# Nanobody variants against the molybdopterin synthase catalytic subunit

The target is the catalytic subunit of bacterial molybdopterin synthase, an enzyme of molybdenum cofactor biosynthesis.

Target sequence: MYLTKEKINLDEILRGFDFGSGKNGSVIIFTGIVRGDEVKSGEFVESIFYDAYEQMAEREIEKIKNEARSKFPIDGILIRHRIGNVGVGEISFVVVVSSAHREEGFRAIQFIIDEVKSKVPIWKKEILSNGKTIWR

Starting nanobody (VHH): QVQLQESGGGLVQAGGSLRLSCAGSGRTSSINFMAWFRQAPGKEREFVSSITWSDGSTVYRDSVKGRFTIARDNAANAVYLQMNSLKPEDTAVYYCAAGRTPQDLQYWGQGTQVTVSS

Co-folded model of the target and the binder:
Amino acid sequence: MYLTKEKINLDEILRGFDFGSGKNGSVIIFTGIVRGDEVKSGEFVESIFYDAYEQMAEREIEKIKNEARSKFPIDGILIRHRIGNVGVGEISFVVVVSSAHREEGFRAIQFIIDEVKSKVPIWKKEILSNGKTIWR
Amino acid sequence: QVQLQESGGGLVQAGGSLRLSCAGSGRTSSINFMAWFRQAPGKEREFVSSITWSDGSTVYRDSVKGRFTIARDNAANAVYLQMNSLKPEDTAVYYCAAGRTPQDLQYWGQGTQVTVSS
Repeated sequence: MYLTKEKINLDEILRGFDFGSGKNGSVIIFTGIVRGDEVKSGEFVESIFYDAYEQMAEREIEKIKNEARSKFPIDGILIRHRIGNVGVGEISFVVVVSSAHREEGFRAIQFIIDEVKSKVPIWKKEILSNGKTIWR
Repeated sequence: QVQLQESGGGLVQAGGSLRLSCAGSGRTSSINFMAWFRQAPGKEREFVSSITWSDGSTVYRDSVKGRFTIARDNAANAVYLQMNSLKPEDTAVYYCAAGRTPQDLQYWGQGTQVTVSS
């Protein structure tokens, strides 16, 4: 549900989001994108393998979504995180929030991002250009 | 600045038990999440069990639930993995990991070998 092995298609996500209700004046989108950082001279991140305890990760994200809805006057919430191999330049994590006004949207999306990063059991292994791997 | 050392591995027959220990040394005050991972030859490292230090909540991989128990010892800055009803498929190098959150596993031990023979 929130976790996916498939590439995240932002166009598909936005087409499925309800803009037509007349209630929303703001949609805020956050994307986490894999960077090709140099780890040391001549060794670059080529991809990230995301591992998760999927059942617990799904439950924790559901809790975060419900808490955000109770704390902020927002409408739509979409949360997706990739698992498996994600290449440099690909989206690994997306959050979309709709709301009547932008202020509550900004507050809500920051809350969601912070909670996911601090509580959800998703681990990453960097795969380097020379074939070495590093768990992070 | 934090060092983790696993111990308690070894050779055991199927159906037997082992207790793994992970001792932390150094400045451990920022650690709130400790976990056990394992890696069998030719396979990727996989999650086994975790404990959140602040509230004691635990998580288990489905294949070990009911057989393994993770516990903490605040006085010793240690976590333990009690492994009962061991099976040959539990054979792996077991690693202890720690960090501030599940997504910030900054510290890793060197691993301890567990071999379960039939």

The site spans the target's helical residues M56, R59, E60 and K117–K119, strand residues Y50, D51, H81, I122–K124, W135 and R136, and loop residues Y53, V120 and P121. Numbering is sequential along each chain and follows no antibody scheme.

All structures and binding effects are computed, and none has been tested experimentally. Each variant changes the reference, meaning the best design so far. The first reference is the starting nanobody, which the modelling cannot place confidently on the target.

## P102->S + L105->Y

Versus the reference, P102->S + L105->Y in CDR3 is predicted to bind worse. Serine relaxes the backbone and tyrosine adds an aromatic ring, but the pose remains uncertain, so contacts cannot explain the decline.

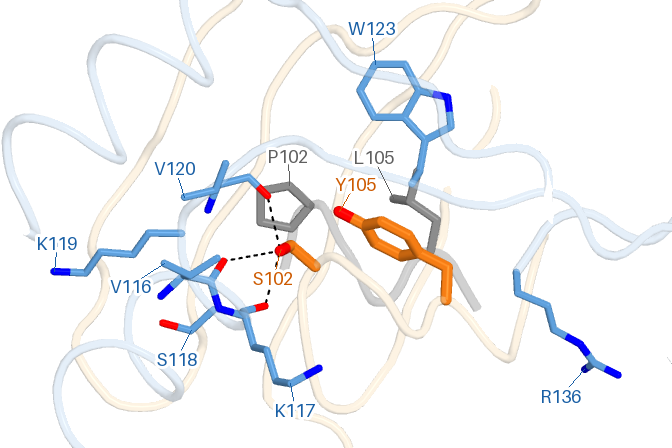
P102->S + L105->Y near target V116–V120, W123 and R136, with old side chains gray, new ones orange and target residues blue. Each close-up shows one of several predicted models, with close polar atoms joined by dashes; the description keeps to bonds found in a majority of the models.

## T101->V + L105->W

T101->V + L105->W produces looser predicted binding. Both changes make CDR3 more hydrophobic, yet no reliable binding mode emerges.

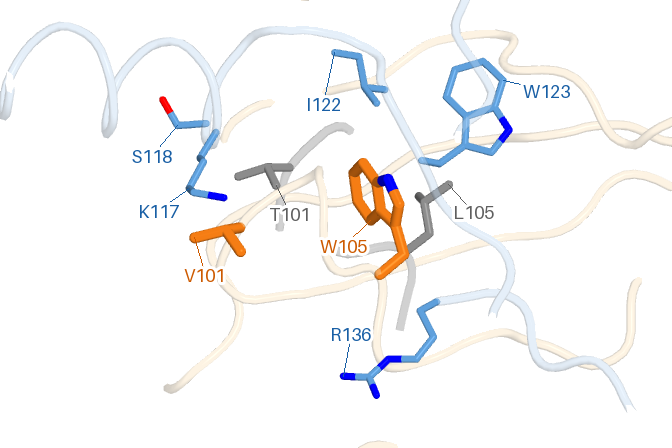
T101->V + L105->W near target K117, S118, I122, W123 and R136.

## P102->M + Q106->N

Bearing P102->M + Q106->N in CDR3, the binder is expected to bind more strongly. A defined pose appears, in which M102 packs against target K119 and P121 while its backbone hydrogen-bonds to W123 and the S118 backbone. N106 makes no lasting contact.

Methionine supplies a flexible nonpolar side chain and the backbone NH that proline lacks. Serine also has that NH, so the side chain may matter, although neither change is tested alone. Both changes enter the reference.

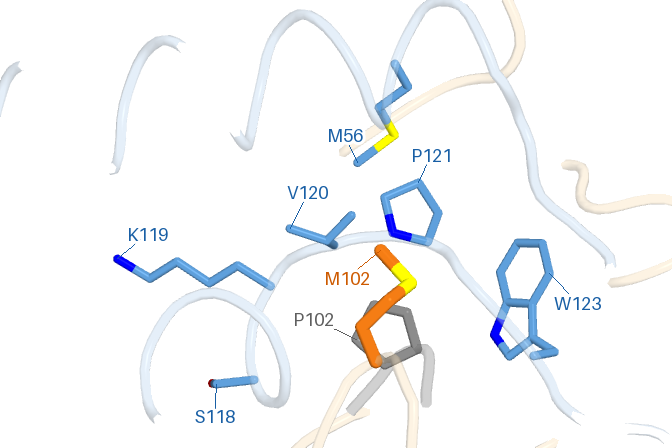
P102->M near target M56, S118–P121 and W123.

## T101->F + L105->R

Against the new reference, T101->F + L105->R is predicted to bind far worse. Binder T101 had rested on target S118 and hydrogen-bonded to the K117 backbone, while L105 grazed W123 and R136. The variant has no dependable pose. Phenylalanine may crowd the helix, or arginine may be repelled by R136.

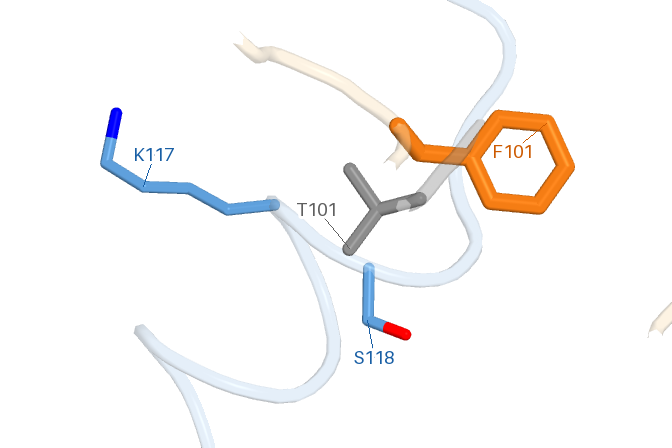
T101->F, laid onto the earlier design's pose, beside target K117 and S118.

## Q103->L + L105->Y

Q103->L + L105->Y produces much looser modelled binding. Binder Q103 had hydrogen-bonded to the backbone of target V116 and V120 and packed against K117 and I122. Leucine cannot make those bonds, and tyrosine adds bulk at 105. With the pose now uncertain, the loss cannot be assigned to either change.

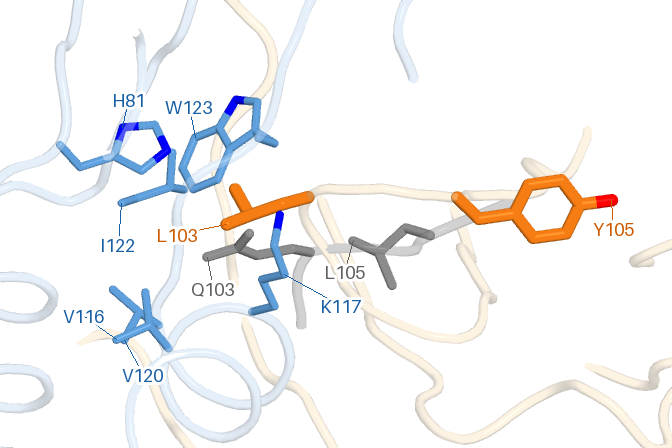
Q103->L + L105->Y near target H81, V116, K117, V120, I122 and W123.

## T101->S + Q103->W

With T101->S + Q103->W, predicted binding strength is about unchanged. In a shifted pose, binder W103 packs against target H81, F93, V116, K117, V120 and I122. It hydrogen-bonds to the V120 and I122 backbone, and its own backbone bonds to K124.

S101 touches K117 but lacks threonine's hydrogen bond, and binder F47 and D62 lose contacts with target Y53. The pocket around 103 apparently accepts a large ring, with gains and losses cancelling. The reference stays.

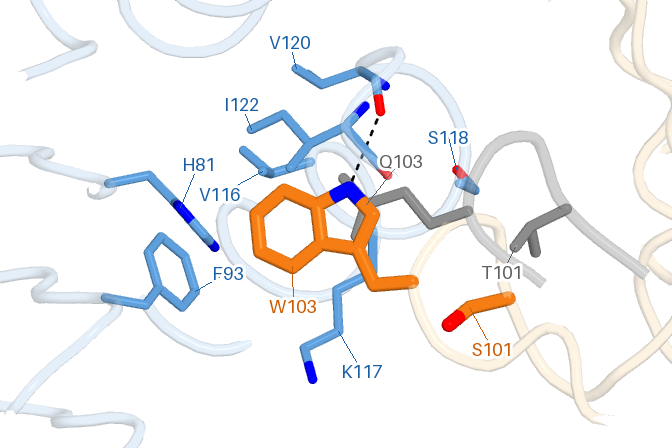
T101->S + Q103->W near target H81, F93, V116–S118, V120 and I122.

## Q103->T + L105->F

Versus the reference, Q103->T + L105->F is expected to bind far worse, and the pose becomes unreliable. Threonine may be too short to reach the target backbone as glutamine does. Replacing L105 is also suspect, since every such variant has fared poorly, though always with a second change.

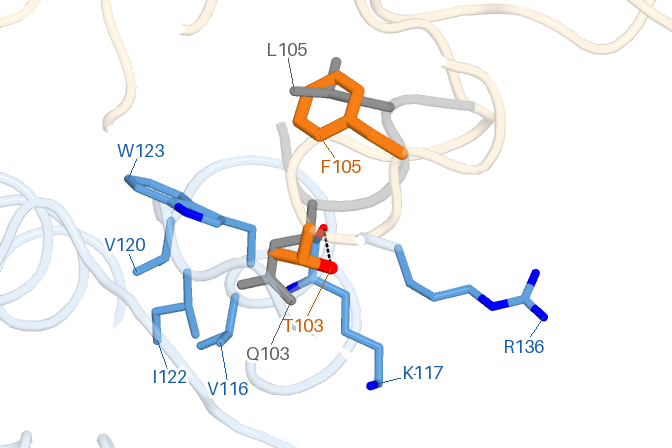
Q103->T + L105->F near target V116, K117, V120, I122, W123 and R136.

## F33->V + Q103->L

F33->V + Q103->L produces much tighter predicted binding. In CDR1, V33 packs against target S118, whereas F33 had no steady contact. L103 exchanges glutamine's side-chain hydrogen bonds for packing against Y50, K117, I122 and W123, and its backbone bonds to K124.

The pose shifts: binder D55 forms a salt bridge with target K119 despite nearing E115, F47 moves from Y53 to P121, and T101 loses its hydrogen bond. Leucine plausibly suits the largely nonpolar pocket. Its earlier poor showing alongside L105->Y indicates that the accompanying change matters. Both changes are carried forward.

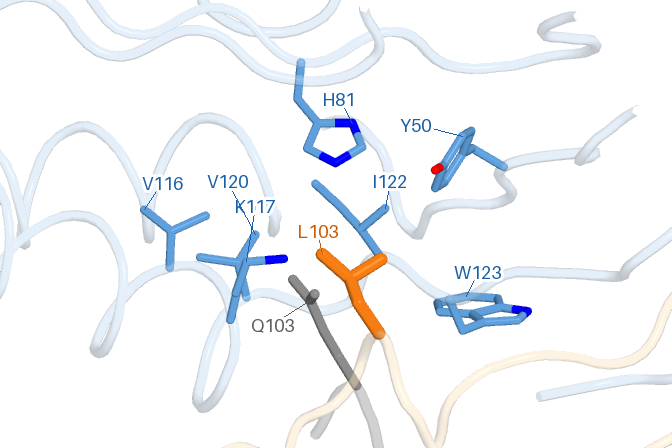
Q103->L near target Y50, H81, V116, K117, V120, I122 and W123.

## D55->Y + L103->R

Bearing D55->Y + L103->R, the binder is predicted to bind far less strongly. Tyrosine in CDR2 gives up the salt bridge to target K119 and finds no stable replacement. R103 hydrogen-bonds to H81 and the I122 backbone but loses the packing against Y50 and W123. The lost charge pair and a positive charge in the pocket may both contribute.

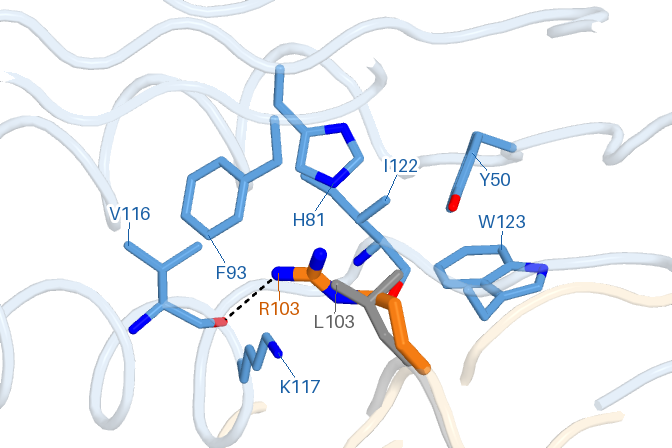
L103->R near target Y50, H81, F93, V116, K117, I122 and W123.

## T101->V + N106->R

Relative to the reference, T101->V + N106->R binds worse in the model. V101 adds target S118 to its contact with K117, and M102 gains contacts too. However, R106 brings a positive charge close to target R136, which asparagine only brushed. Binder V33 leaves S118, L103 leaves W123, and D104 loses a salt bridge to K124. Repulsion may unsettle the loop enough to outweigh the gains.

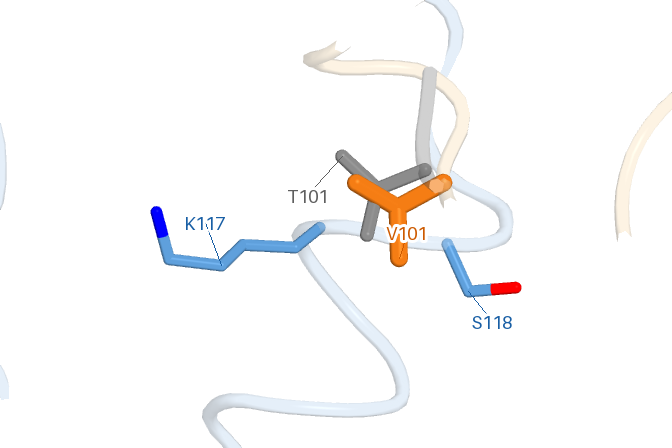
T101->V beside target K117 and S118.

## S57->G + V59->W

S57->G + V59->W in CDR2 produces tighter computed binding. Binder V59 touched only target M56, whereas W59 packs across M56, E60 and K119 and hydrogen-bonds to E60. G57 gives up a marginal contact with K119. Framework R45 and F47 gain packing against target W135 and M56, respectively, and D55 no longer lies close to E115.

The indole, offering both a broad face and a hydrogen-bond donor, is the likelier source of the gain, although glycine's flexibility may help. Both changes join the reference.

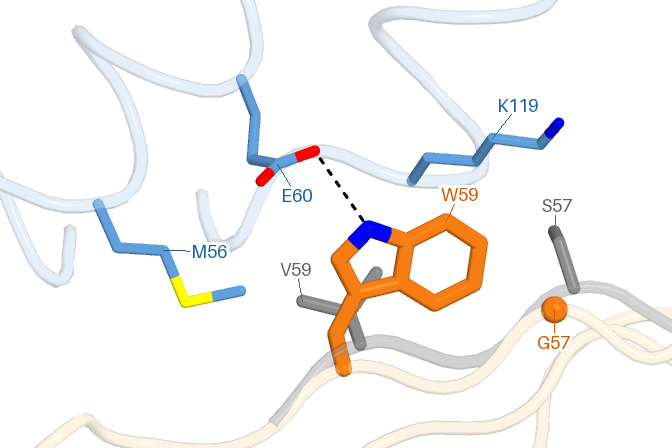
S57->G + V59->W near target M56, E60 and K119.

## W59->E + D104->L

With W59->E + D104->L, the binder is expected to bind much less strongly. E59 still touches target M56 but loses K119 and presents a like charge to E60 in place of a hydrogen bond. In CDR3, L104 only skims K124 and R136, adding little over aspartate. Binder R45 and W108 also lose contacts with target W135, suggesting a disturbance across the interface.

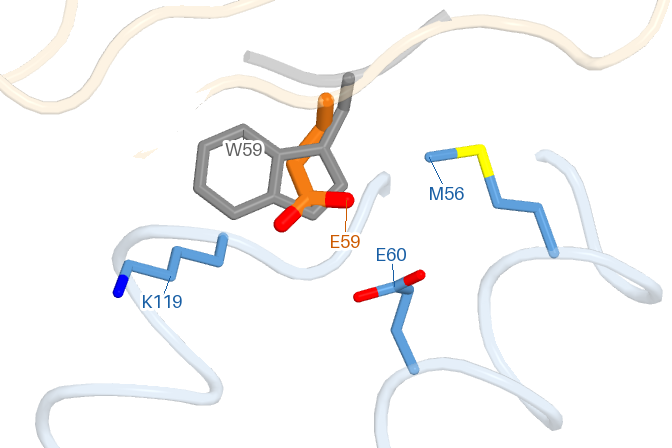
W59->E near target M56, E60 and K119.

## W59->V + L103->Q

Versus the reference, W59->V + L103->Q is predicted to bind worse. V59 reaches target M56 and K119 but not E60. Q103 hydrogen-bonds to H81 and keeps I122 and K124, yet loses the packing against Y50, K117 and W123. These reversions support the value of nonpolar contact, without separating the two positions.

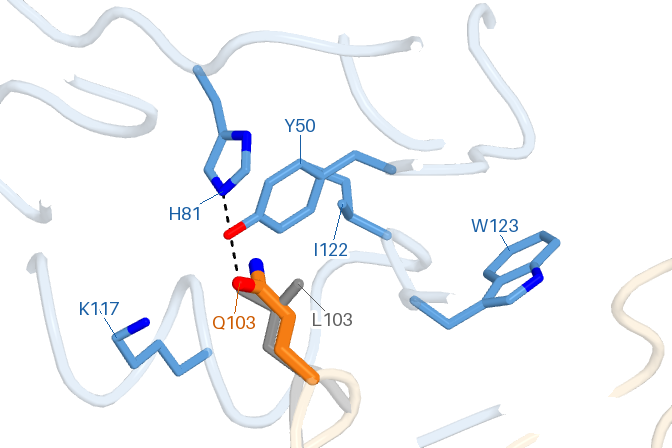
L103->Q near target Y50, H81, K117, I122 and W123.

## W59->F + M102->W

W59->F + M102->W produces far looser predicted binding. F59 packs against target M56 and E60 but cannot donate the hydrogen bond and no longer reaches K119. W102 keeps methionine's backbone bond to K117 and spreads over K119–P121 and W123. Meanwhile binder F47 loses P121, L103 loses K117, and D62 loses packing against Y53. The larger ring may therefore gain its contacts by displacing its neighbours.

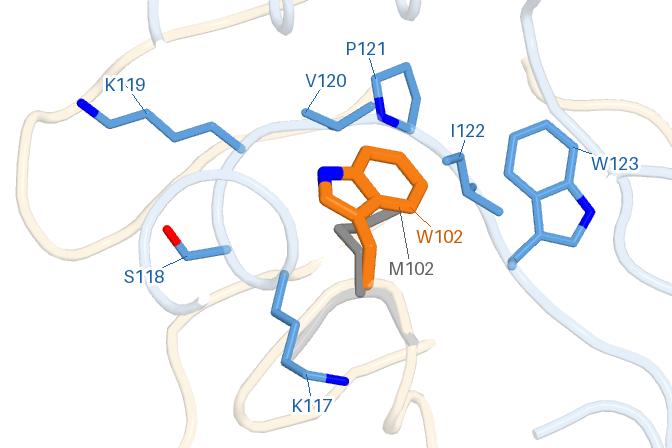
M102->W beside target K117–W123.

## V33->A + D55->T

Bearing V33->A + D55->T, the binder is modelled to bind much less strongly. Alanine loses valine's contact with target S118, and neutral threonine loses the salt bridge to K119. Binder L103 and L105 also lose packing against W123 and R136, respectively. The two changed positions seem to help seat the binder, though their effects are not separated.

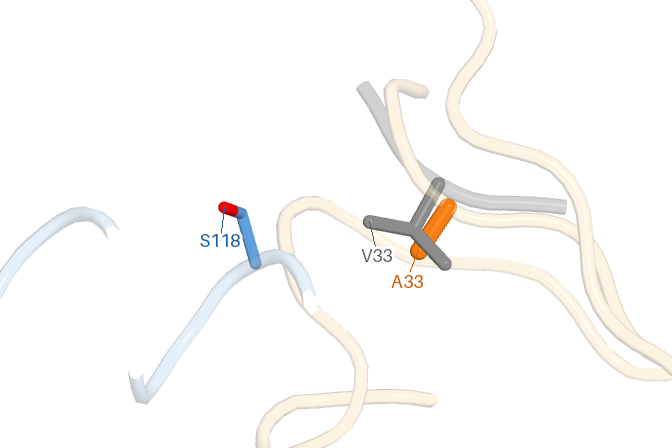
V33->A beside target S118.

## V33->I + W59->V

Compared with the reference, V33->I + W59->V is expected to bind far worse. I33 makes only glancing contact with target S118, V59 retains only M56, and binder F47 loses M56. The drop exceeds that of the earlier variant containing W59->V, hinting that isoleucine fits poorly, although the contacts do not fully explain its size.

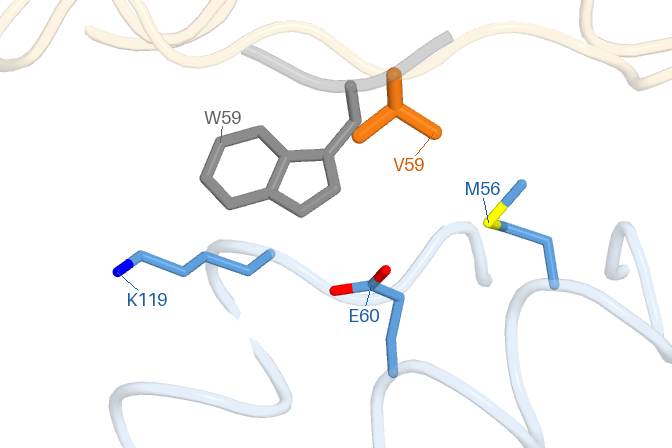
W59->V near target M56, E60 and K119.

## The overall best design

The best design carries F33->V, S57->G, V59->W, P102->M, Q103->L and Q106->N. It has a confidently modelled interface and is predicted to bind far better than the starting nanobody.

Final sequence: QVQLQESGGGLVQAGGSLRLSCAGSGRTSSINVMAWFRQAPGKEREFVSSITWSDGGTWYRDSVKGRFTIARDNAANAVYLQMNSLKPEDTAVYYCAAGRTMLDLNYWGQGTQVTVSS

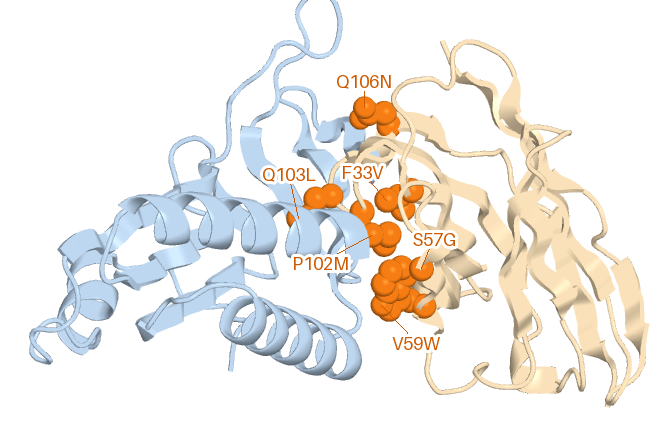
The final complex, with the target pale blue, the binder pale orange and side chains that differ from the start as orange spheres.

## What the target asks of a binder

In CDR3, the predictions favor leucine at 103, packed among target Y50, K117, I122 and W123. Beside it, they favor flexible methionine at 102 and threonine at 101, both against K117, and leucine at 105 against R136. In CDR2, they favor tryptophan at 59 to cover M56 and K119 while bonding to E60, and an acidic residue at 55 to pair with K119. In CDR1, valine at 33 appears to be the best size tried against S118.

The unchanged framework completes the modelled interface. Binder F37 packs against target W123, F47 against Y53, M56, P121 and W123, and R45 and W108 against W135. Binder R61 and D62 meet Y53, and D62 forms a salt bridge with R59.

The predictions disfavor like charges facing target E60 or R136, arginine at 103, tryptophan at 102, aromatic residues at 105 and loss of the acid at 55. Because all changes come in pairs, these preferences remain inferences about individual positions.